Scientist: An arginine on one helix of the target, a helix-turn-helix DNA binding domain protein, meets our antibody Fv through both a salt bridge and a backbone hydrogen bond. What does the surface around it want from a binder?

The target is: MGNMQEERERVGATLRTIRELRGYKPDEFASTIGISRPYLANIEAGRKPLTDVLLARAAKALEVAQIAIRRPVEIDEVAS

The starting Fv is: VH: QVQLQESGPGLVKPSETLSLTCTVSGFSVSYYVLHWVRQAPGKGLEWLGVIIPDGLAGYNTPFTSRLTISVDTSKNQFSLKLSSVTAADTAVYYCARGEGFALAHWGQGTLVTVSS VL: EIVLTQSPDFQSVTPKEKVTITCRASQSVDDDLHWYQQKPDQSPKLLIKHASTLISGIPSRFSGSGSGTDFTLTINSLEAEDAATYYCQQSESLPLTFGQGTKLEIK

Structure prediction before any mutation:
């Protein structure tokens, strides 16, 4: 359960960062991917998950690969 | 245990390039958004820029012509290069990782002095 | 760029008293406002994220409130170890920006 919250926060922070680097304001981006501004805020804060459908829309709009936004953590990185 | 540590020369001459490396452990640079922040002696915190795992970087406006942030996944490191430095660039430089949007993990900081 | 203005710049405080520090944003940052403590020669330490969420391991005497443009950090009963400089930081938009800092000293 804590791992899911941490993962949502990691993905949300990555999404917001890419959105900002591409010059999208929150309301403009939310409209572009077909959601409300409050819902986008929840995704970016990690309060709600970035679904597979929204990941695909976001990646297309931001012109990045989906894995740039949601990279799976395959190996435990506790001592790298 | 998430750890970040800055390294690089503590003294840089004016007009030269300041080069710092952040070595991390307890996580992979491949998965996280990473930041550089600095603090001039006796002054507040100044955000310099950010890099995402894909290598896309963004810089605070005053630094767009002089600053490069890069990542080396094979060494689990990310780096800062600031060209054409002046005395105004004297500061403690921090690398940081967010936990969400807040900077939860910081390096210890390294003082870089720009002096002839 | 979103400017964050803290008040006061400096405060000398007696232990056990309640301390209030404010942070005002030049435009709405919703709840994307975070608070840090920095002691001399140390890195900043995250205390509160998203205006009011206390970070694990931070004493419960610290609390945060506010949304939009006006935010408050409260130390309900000051301890000697709380002498430090406190910063607010917004993450609503890049560039990330910090308040100018509030230095607390113990009388």
């Amino acid at each position: 359960m804590g791992n899911m919250q941490e993962e949502r926060e990691r993905v949300g922070a990555t999404l917001r960062t890419i959105r900002e680097l591409r010059g999208y304001k929150p309301d403009e981006f939310a409209s572009t991917i077909g959601i409300s501004r409050p819902y986008l805020a929840n995704i970016e804060a990690g309060r709600k998950p970035l679904t597979d459908v929204l990941l695909a829309r976001a990646a297309k709009a931001l012109e990045v690969a989906q894995i740039a936004i949601r990279r799976p953590v395959e190996i435990d990185e506790v001592a790298s | 245990q998430v750890q970040l540590q800055e390294s690089g020369p503590g003294l840089v001459k004016p007009s030269e390039t300041l080069s710092l490396t952040c070595t991390v452990s307890g996580f992979s640079v491949s998965y996280y958004v990473l930041h550089w922040v600095r603090q001039a002696p006796g002054k507040g915190l100044e955000w310099l820029g950010v890099i995402i795992p894909d290598g896309l970087a963004g810089y605070n406006t005053p630094f767009t012509s002089r600053l490069t942030i890069s990542v080396d996944t094979s060494k689990n490191q990310f780096s800062l290069k600031l060209s054409s430095v002046t005395a105004a660039d004297t500061a403690v430089y921090y690398c940081a990782r967010g936990e969400g949007f807040a900077l939860a993990h910081w390096g210890q900081g390294t003082l870089v002095t720009v002096s002839s | 760029e979103i400017v964050l203005t803290q008040s006061p710049d400096f405060q000398s405080v007696t232990p056990k008293e309640k301390v209030t520090i404010t942070c005002r944003a030049s435009q709405s940052v919703d709840d994307d406002l975070h608070w840090y403590q920095q002691k001399p020669d140390q890195s900043p330490k995250l205390l509160i994220k998203h205006a009011s969420t206390l970070i694990s391991g931070i004493p419960s005497r610290f609390s945060g409130s506010g949304s939009g443009t006006d935010f408050t950090l409260t130390i309900n009963s000051l301890e000697a170890e709380d002498a430090a400089t406190y910063y607010c930081q917004q993450s609503e938009s890049l560039p990330l920006t910090f308040g100018q800092g509030t230095k607390l000293e113990i009388k």

Colleague: That is target Arg16. Binder residues carry VH or VL, all others belong to the target, and numbering runs sequentially along each chain. All structures and binding effects here are computed, not measured.

Scientist: VH Leu56 rests against Leu21, and VL Asp32 makes that salt bridge to Arg16. Would you expect VH Leu56Val + VL Asp32Ile to destabilise the complex?

Colleague: Yes, it is likely destabilised. The valine only grazes Leu21 and Arg22, the isoleucine has no steady partner, and the pose shifts, with VL Asp31 losing its bridge to Arg47. Shorter reach or lost charge could be responsible.

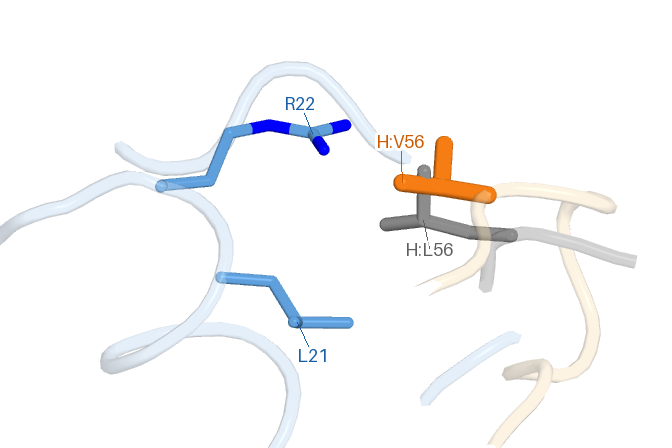
VH Leu56Val beside target Leu21 and Arg22, with the old side chain gray, the new one orange and target residues blue. Only one of the repeated predictions is pictured each time, with dashes for its possible hydrogen bonds; the discussion ignores those that don't recur across predictions.

Scientist: VH Ala57 brushes Leu21, and VL Asp31 pairs with Arg47. Does VH Ala57Trp + VL Asp31Glu outperform the running best?

Colleague: No, it is predicted to underperform badly, with no reliable binding arrangement. Tryptophan's bulk or the longer acid may fit poorly, but this mutant cannot separate them.

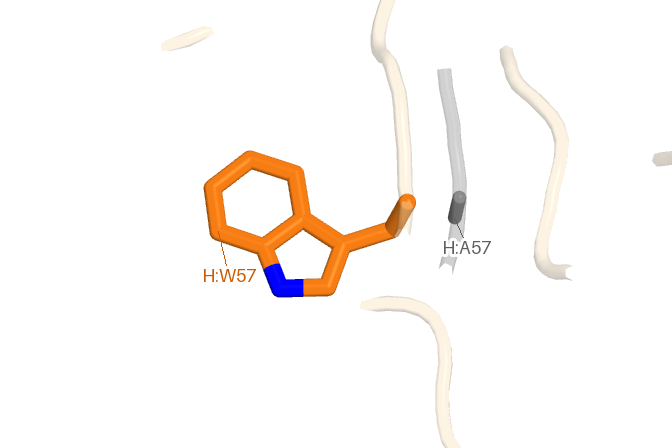
VH Ala57Trp, with no target residue close enough to draw.

Scientist: Does VH Leu56Asn alone, at the Leu21 contact, improve recognition?

Colleague: No, predicted recognition worsens sharply, and the Fv cannot be placed with confidence. Asparagine is similar in size but polar. Taken with the valine mutant, this suggests a need for both hydrophobicity and reach.

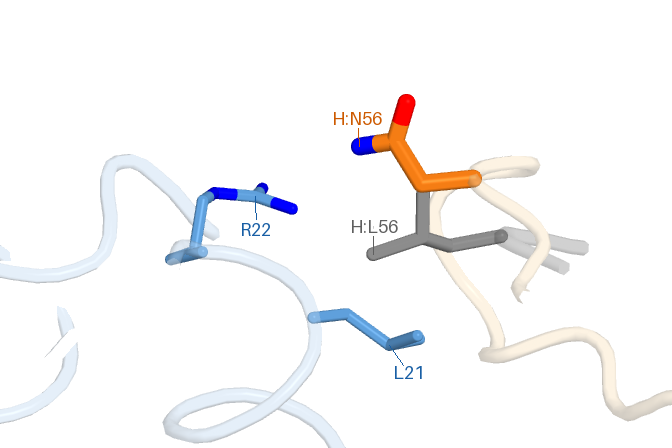
VH Leu56Asn with target Leu21 and Arg22.

Scientist: VH Ala57Leu + VL Lys49His changes the alanine skimming Leu21 and a framework lysine bridged to Glu9. Would that destabilise the complex?

Colleague: Yes, probably severely, and no dependable pose emerges. Both mutants that enlarge VH Ala57 fare badly, hinting at limited room, though each carries another mutation.

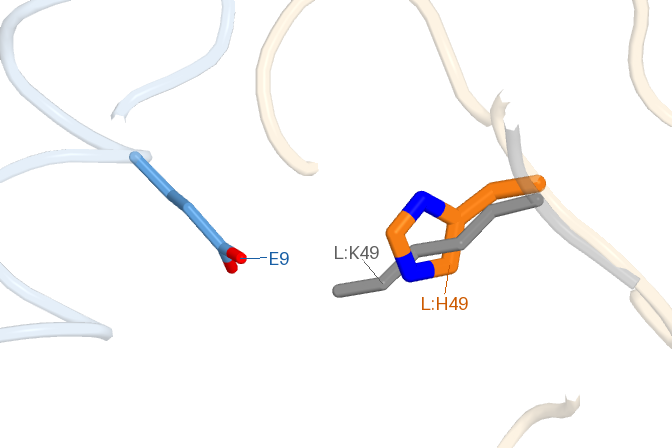
VL Lys49His near target Glu9, with the mutant laid onto the earlier design's pose.

Scientist: VH Ser30 makes a backbone hydrogen bond to Arg71, and VH Val50 lies against Thr17. Does VH Ser30Trp + VH Val50Gln outperform the running best?

Colleague: No, it is computed to do far worse, and its placement is uncertain. Either the large ring or a longer, polar side chain facing Thr17 might disrupt the fit.

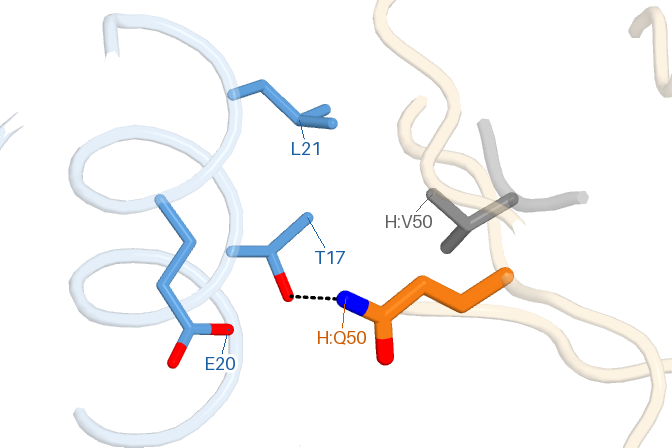
VH Val50Gln with target Thr17, Glu20 and Leu21.

Scientist: Still on the starting design, VH Asp54 in CDR-H2 touches Ala68. Does VH Asp54Ile improve recognition?

Colleague: Yes, predicted recognition improves, and this becomes the running best. Isoleucine contacts Val64 as well as Ala68, although VH Tyr31 loses Val73. This nonpolar patch probably suits a hydrocarbon better than a carboxylate, which is costly to pull out of water.

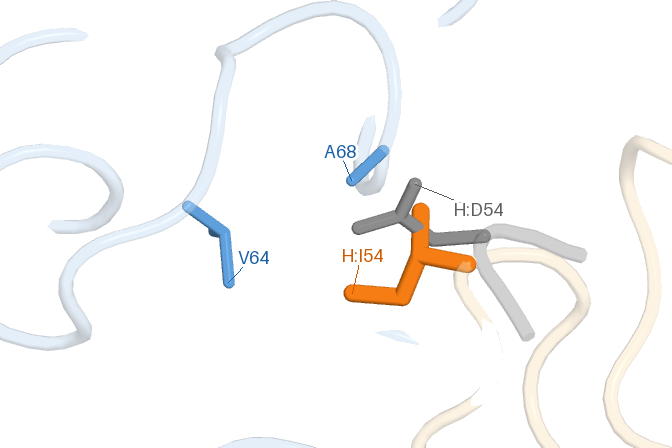
VH Asp54Ile with target Val64 and Ala68.

Scientist: VH Gly100 in CDR-H3 scarcely reaches Glu9 and Ala13. Would you expect VH Gly100Phe to destabilise the complex?

Colleague: Yes, it is likely destabilised. The ring gains contact with Glu9, but an aromatic face is a poor partner for an acid. The loop may also need glycine's flexibility.

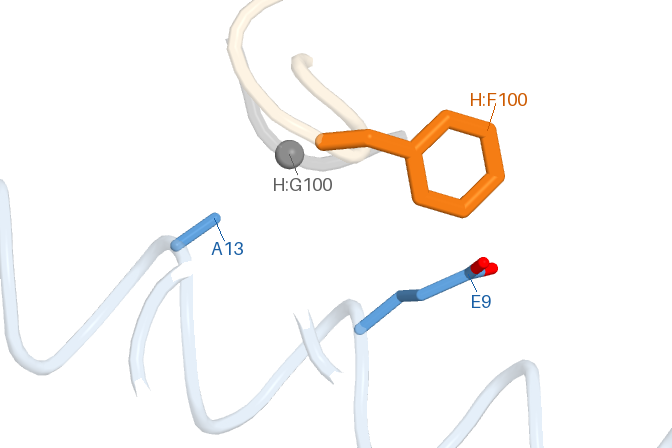
VH Gly100Phe with target Glu9 and Ala13.

Scientist: VH Tyr32Val + VH Gly100His replaces that glycine and a tyrosine leaning on Arg10. Does it outperform the running best?

Colleague: No, it is predicted to fall far short. Histidine touches and hydrogen-bonds to Glu9, but valine keeps no steady contact. Losing the ring against Arg10, losing glycine, or both may outweigh the new bond.

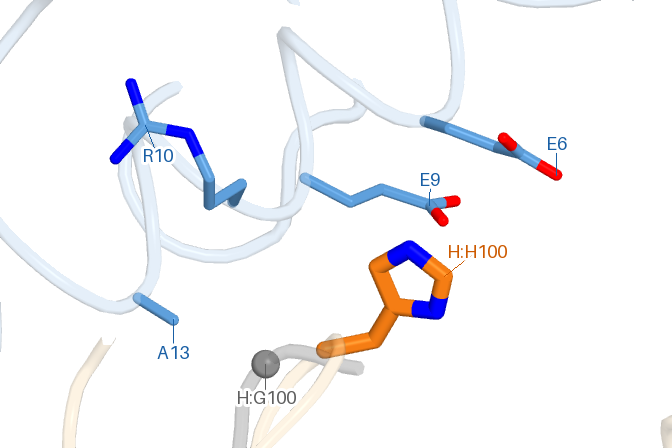
VH Gly100His with target Glu6, Glu9, Arg10 and Ala13.

Scientist: VH Ile52 sits against Thr17 and Ile18. Does VH Ile52Phe improve recognition?

Colleague: No, modelled recognition is far worse. Without a trustworthy pose, I can only infer that the ring is too large for the space against this helix.

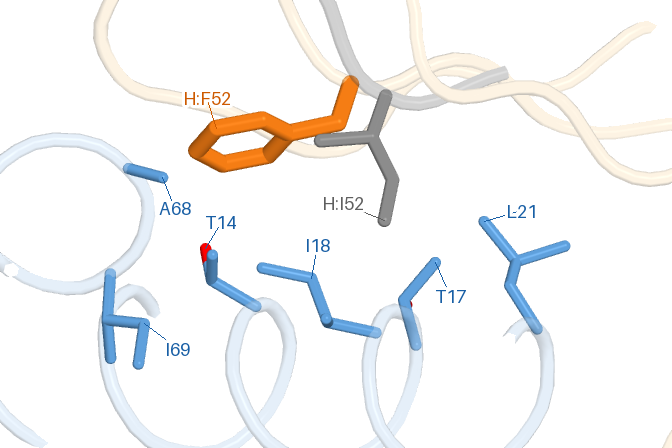
VH Ile52Phe with target Thr14, Thr17, Ile18, Leu21, Ala68 and Ile69.

Scientist: Would VH Tyr32Asp, putting an acid at the Arg10 contact, destabilise the complex?

Colleague: Yes, it likely would. Aspartate still touches Arg10 but forms no salt bridge, and VH Arg97 now lies near the similarly charged Arg71. Tyrosine's broad ring probably supports Arg10 better than a short side chain does.

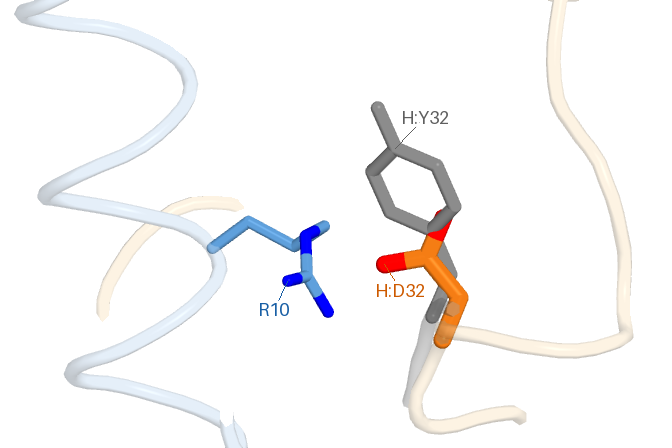
VH Tyr32Asp with target Arg10.

Scientist: Is it correct that VH Val50Trp, at the Thr17 contact, outperforms the running best?

Colleague: No, predicted binding is far poorer, with no convincing pose. Tryptophan and the earlier glutamine are both larger than valine, so crowding is plausible.

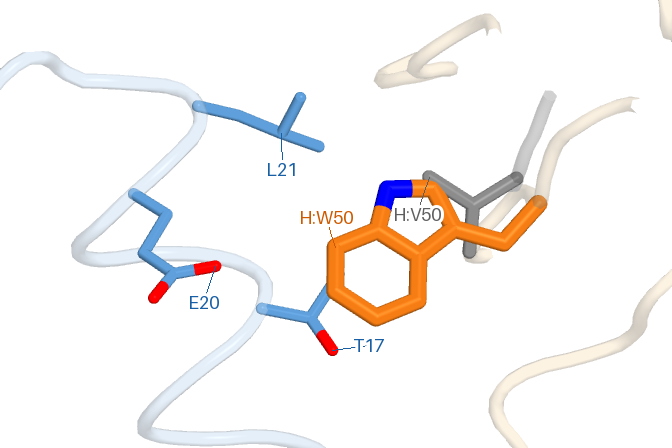
VH Val50Trp with target Thr17, Glu20 and Leu21.

Scientist: VH Ile52 contacts Thr17 and Ile18, while VH Glu99 just brushes Glu9. Does VH Ile52Thr + VH Glu99Leu improve recognition?

Colleague: Yes, predicted recognition improves, and both carry forward. Threonine keeps only Thr17, while leucine meets Glu6 and makes a backbone-to-backbone hydrogen bond with Arg10. VH Tyr31 gains a hydrogen bond to the Pro72 backbone, though VL Asp32 loses its bridge and VH Ile54 loses Val64. Removing an acid near Glu6 and Glu9 may help, but neither mutation is tested alone.

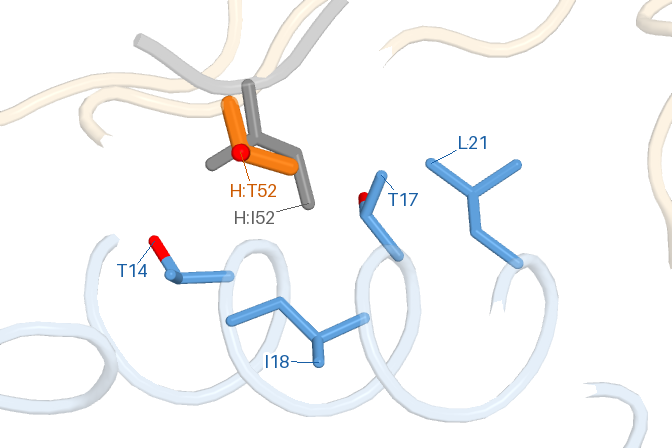
VH Ile52Thr with target Thr14, Thr17, Ile18 and Leu21.

Scientist: VH Ser28Tyr + VH Leu99Lys changes a serine with no steady partner and that leucine at Glu6 and Arg10. Would it destabilise the complex?

Colleague: No, stability likely stays about the same, so neither is kept. Tyrosine finds no lasting contact, lysine only grazes Glu9, and the VL Asp32 bridge returns. Leucine's own contacts may therefore be dispensable.

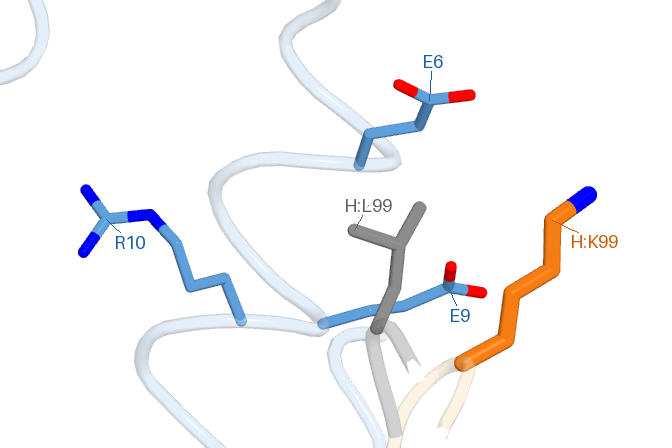
VH Leu99Lys with target Glu6, Glu9 and Arg10.

Scientist: VH Phe101 presses on Ala13 and Arg16. Does VH Phe101Leu outperform the running best?

Colleague: Yes, it is predicted to, and it becomes the running best. Leucine keeps those contacts and adds Ala45. VL Asp32 and VL Glu92 regain bridges to Arg16 and Arg37, and VL Leu94 reaches Leu21, while some VH contacts lapse, including VH Thr52 with Thr17. The smaller side chain may let VL settle closer.

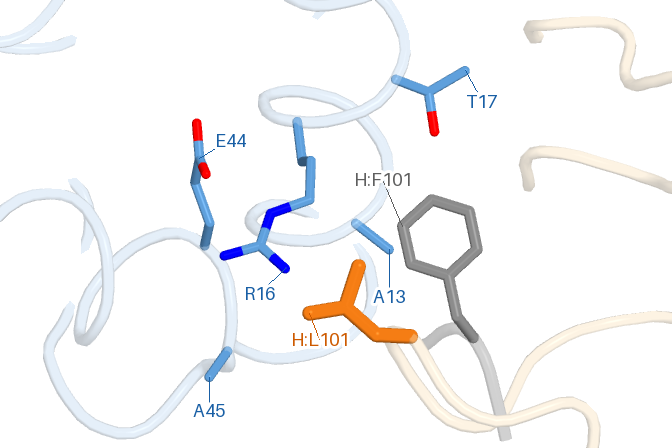
VH Phe101Leu with target Ala13, Arg16, Thr17, Glu44 and Ala45.

Scientist: VH Tyr31 lies against Arg10 and Arg71, with a backbone hydrogen bond to Arg10 and its bond to Pro72. Does VH Tyr31Glu improve recognition?

Colleague: No, predicted recognition is essentially unaffected, and tyrosine stays. Only the backbone bond to Arg10 survives here, while VL Glu92 gains a bridge to Arg16. The ring seems less important than its contacts suggest.

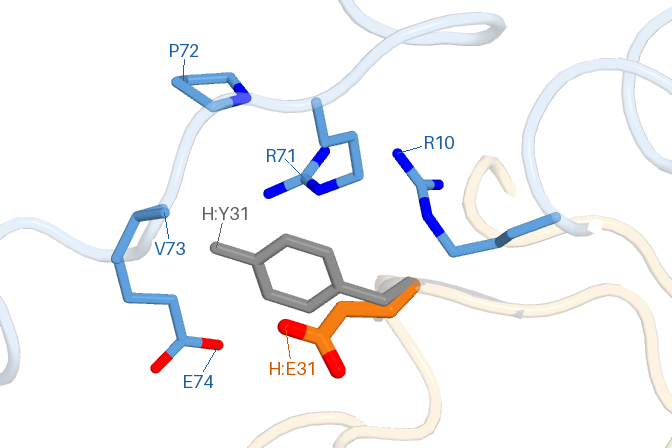
VH Tyr31Glu with target Arg10, Arg71, Pro72, Val73 and Glu74.

Scientist: Would VH Tyr31Leu, replacing the same ring, destabilise the complex?

Colleague: No, stability is likely about the same, and the running best stands. Leucine contacts Arg10, Arg71 and Val73, and VL Asp30 gains a bridge to Arg37. Tyrosine, glutamate and leucine all keep the backbone bond to Arg10, which may explain the tolerance.

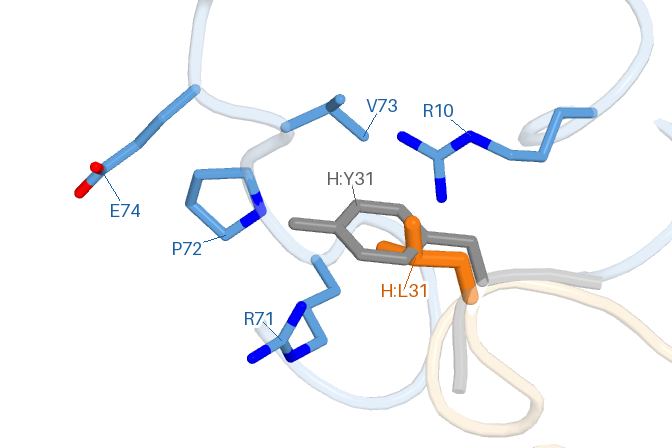
VH Tyr31Leu with target Arg10, Arg71, Pro72, Val73 and Glu74.

Scientist: VL Lys49 pairs with Glu9. Does VL Lys49Gln outperform the running best?

Colleague: No, predicted performance is on par, so lysine stays. Glutamine hardly reaches Glu9, suggesting that the bridge adds little. That casts suspicion on VH Ala57Leu in the earlier pair, although histidine need not behave like glutamine.

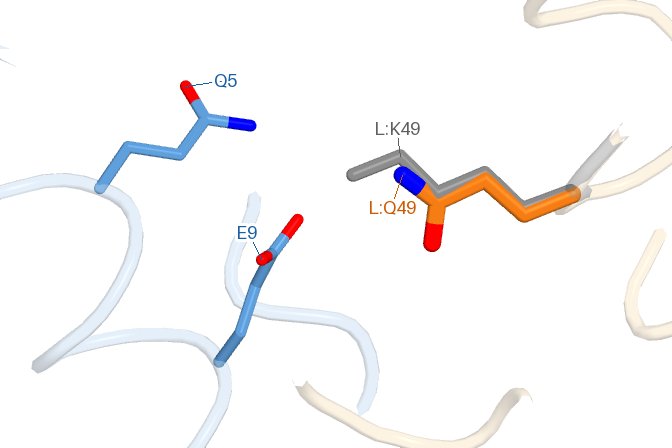
VL Lys49Gln with target Gln5 and Glu9.

Scientist: Which design is best overall?

Colleague: The one carrying VH Ile52Thr + VH Asp54Ile + VH Glu99Leu + VH Phe101Leu. It is predicted to bind far better than the start, with a confidently modelled interface.

Its sequence is: VH: QVQLQESGPGLVKPSETLSLTCTVSGFSVSYYVLHWVRQAPGKGLEWLGVITPIGLAGYNTPFTSRLTISVDTSKNQFSLKLSSVTAADTAVYYCARGLGLALAHWGQGTLVTVSS VL: EIVLTQSPDFQSVTPKEKVTITCRASQSVDDDLHWYQQKPDQSPKLLIKHASTLISGIPSRFSGSGSGTDFTLTINSLEAEDAATYYCQQSESLPLTFGQGTKLEIK

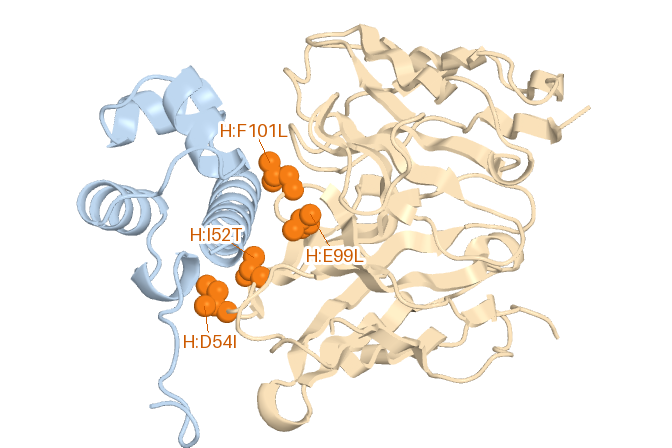
The whole final complex, with the target pale blue, the binder pale orange and side chains that differ from the start as orange spheres.

Scientist: So what does this target want?

Colleague: The predictions favour moderately sized aliphatic side chains: VH Val50 at Thr17, VH Ile54 at Ala68, VH Leu56 at Leu21, and VH Leu101 among Ala13, Arg16 and Ala45. Arg10 appears to want the ring of VH Tyr32 and the backbone of VH Tyr31. The acids VL Asp31, VL Asp32 and VL Glu92 pair with Arg47, Arg16 and Arg37 respectively, though their separate contributions are untested.

VH positions 31 and 99 and VL position 49 seem to allow some variety. The predictions argue against extra bulk at VH 50, 52, 100 and possibly 57, a polar residue at VH 56, and acids at VH 32, 54 and perhaps 99.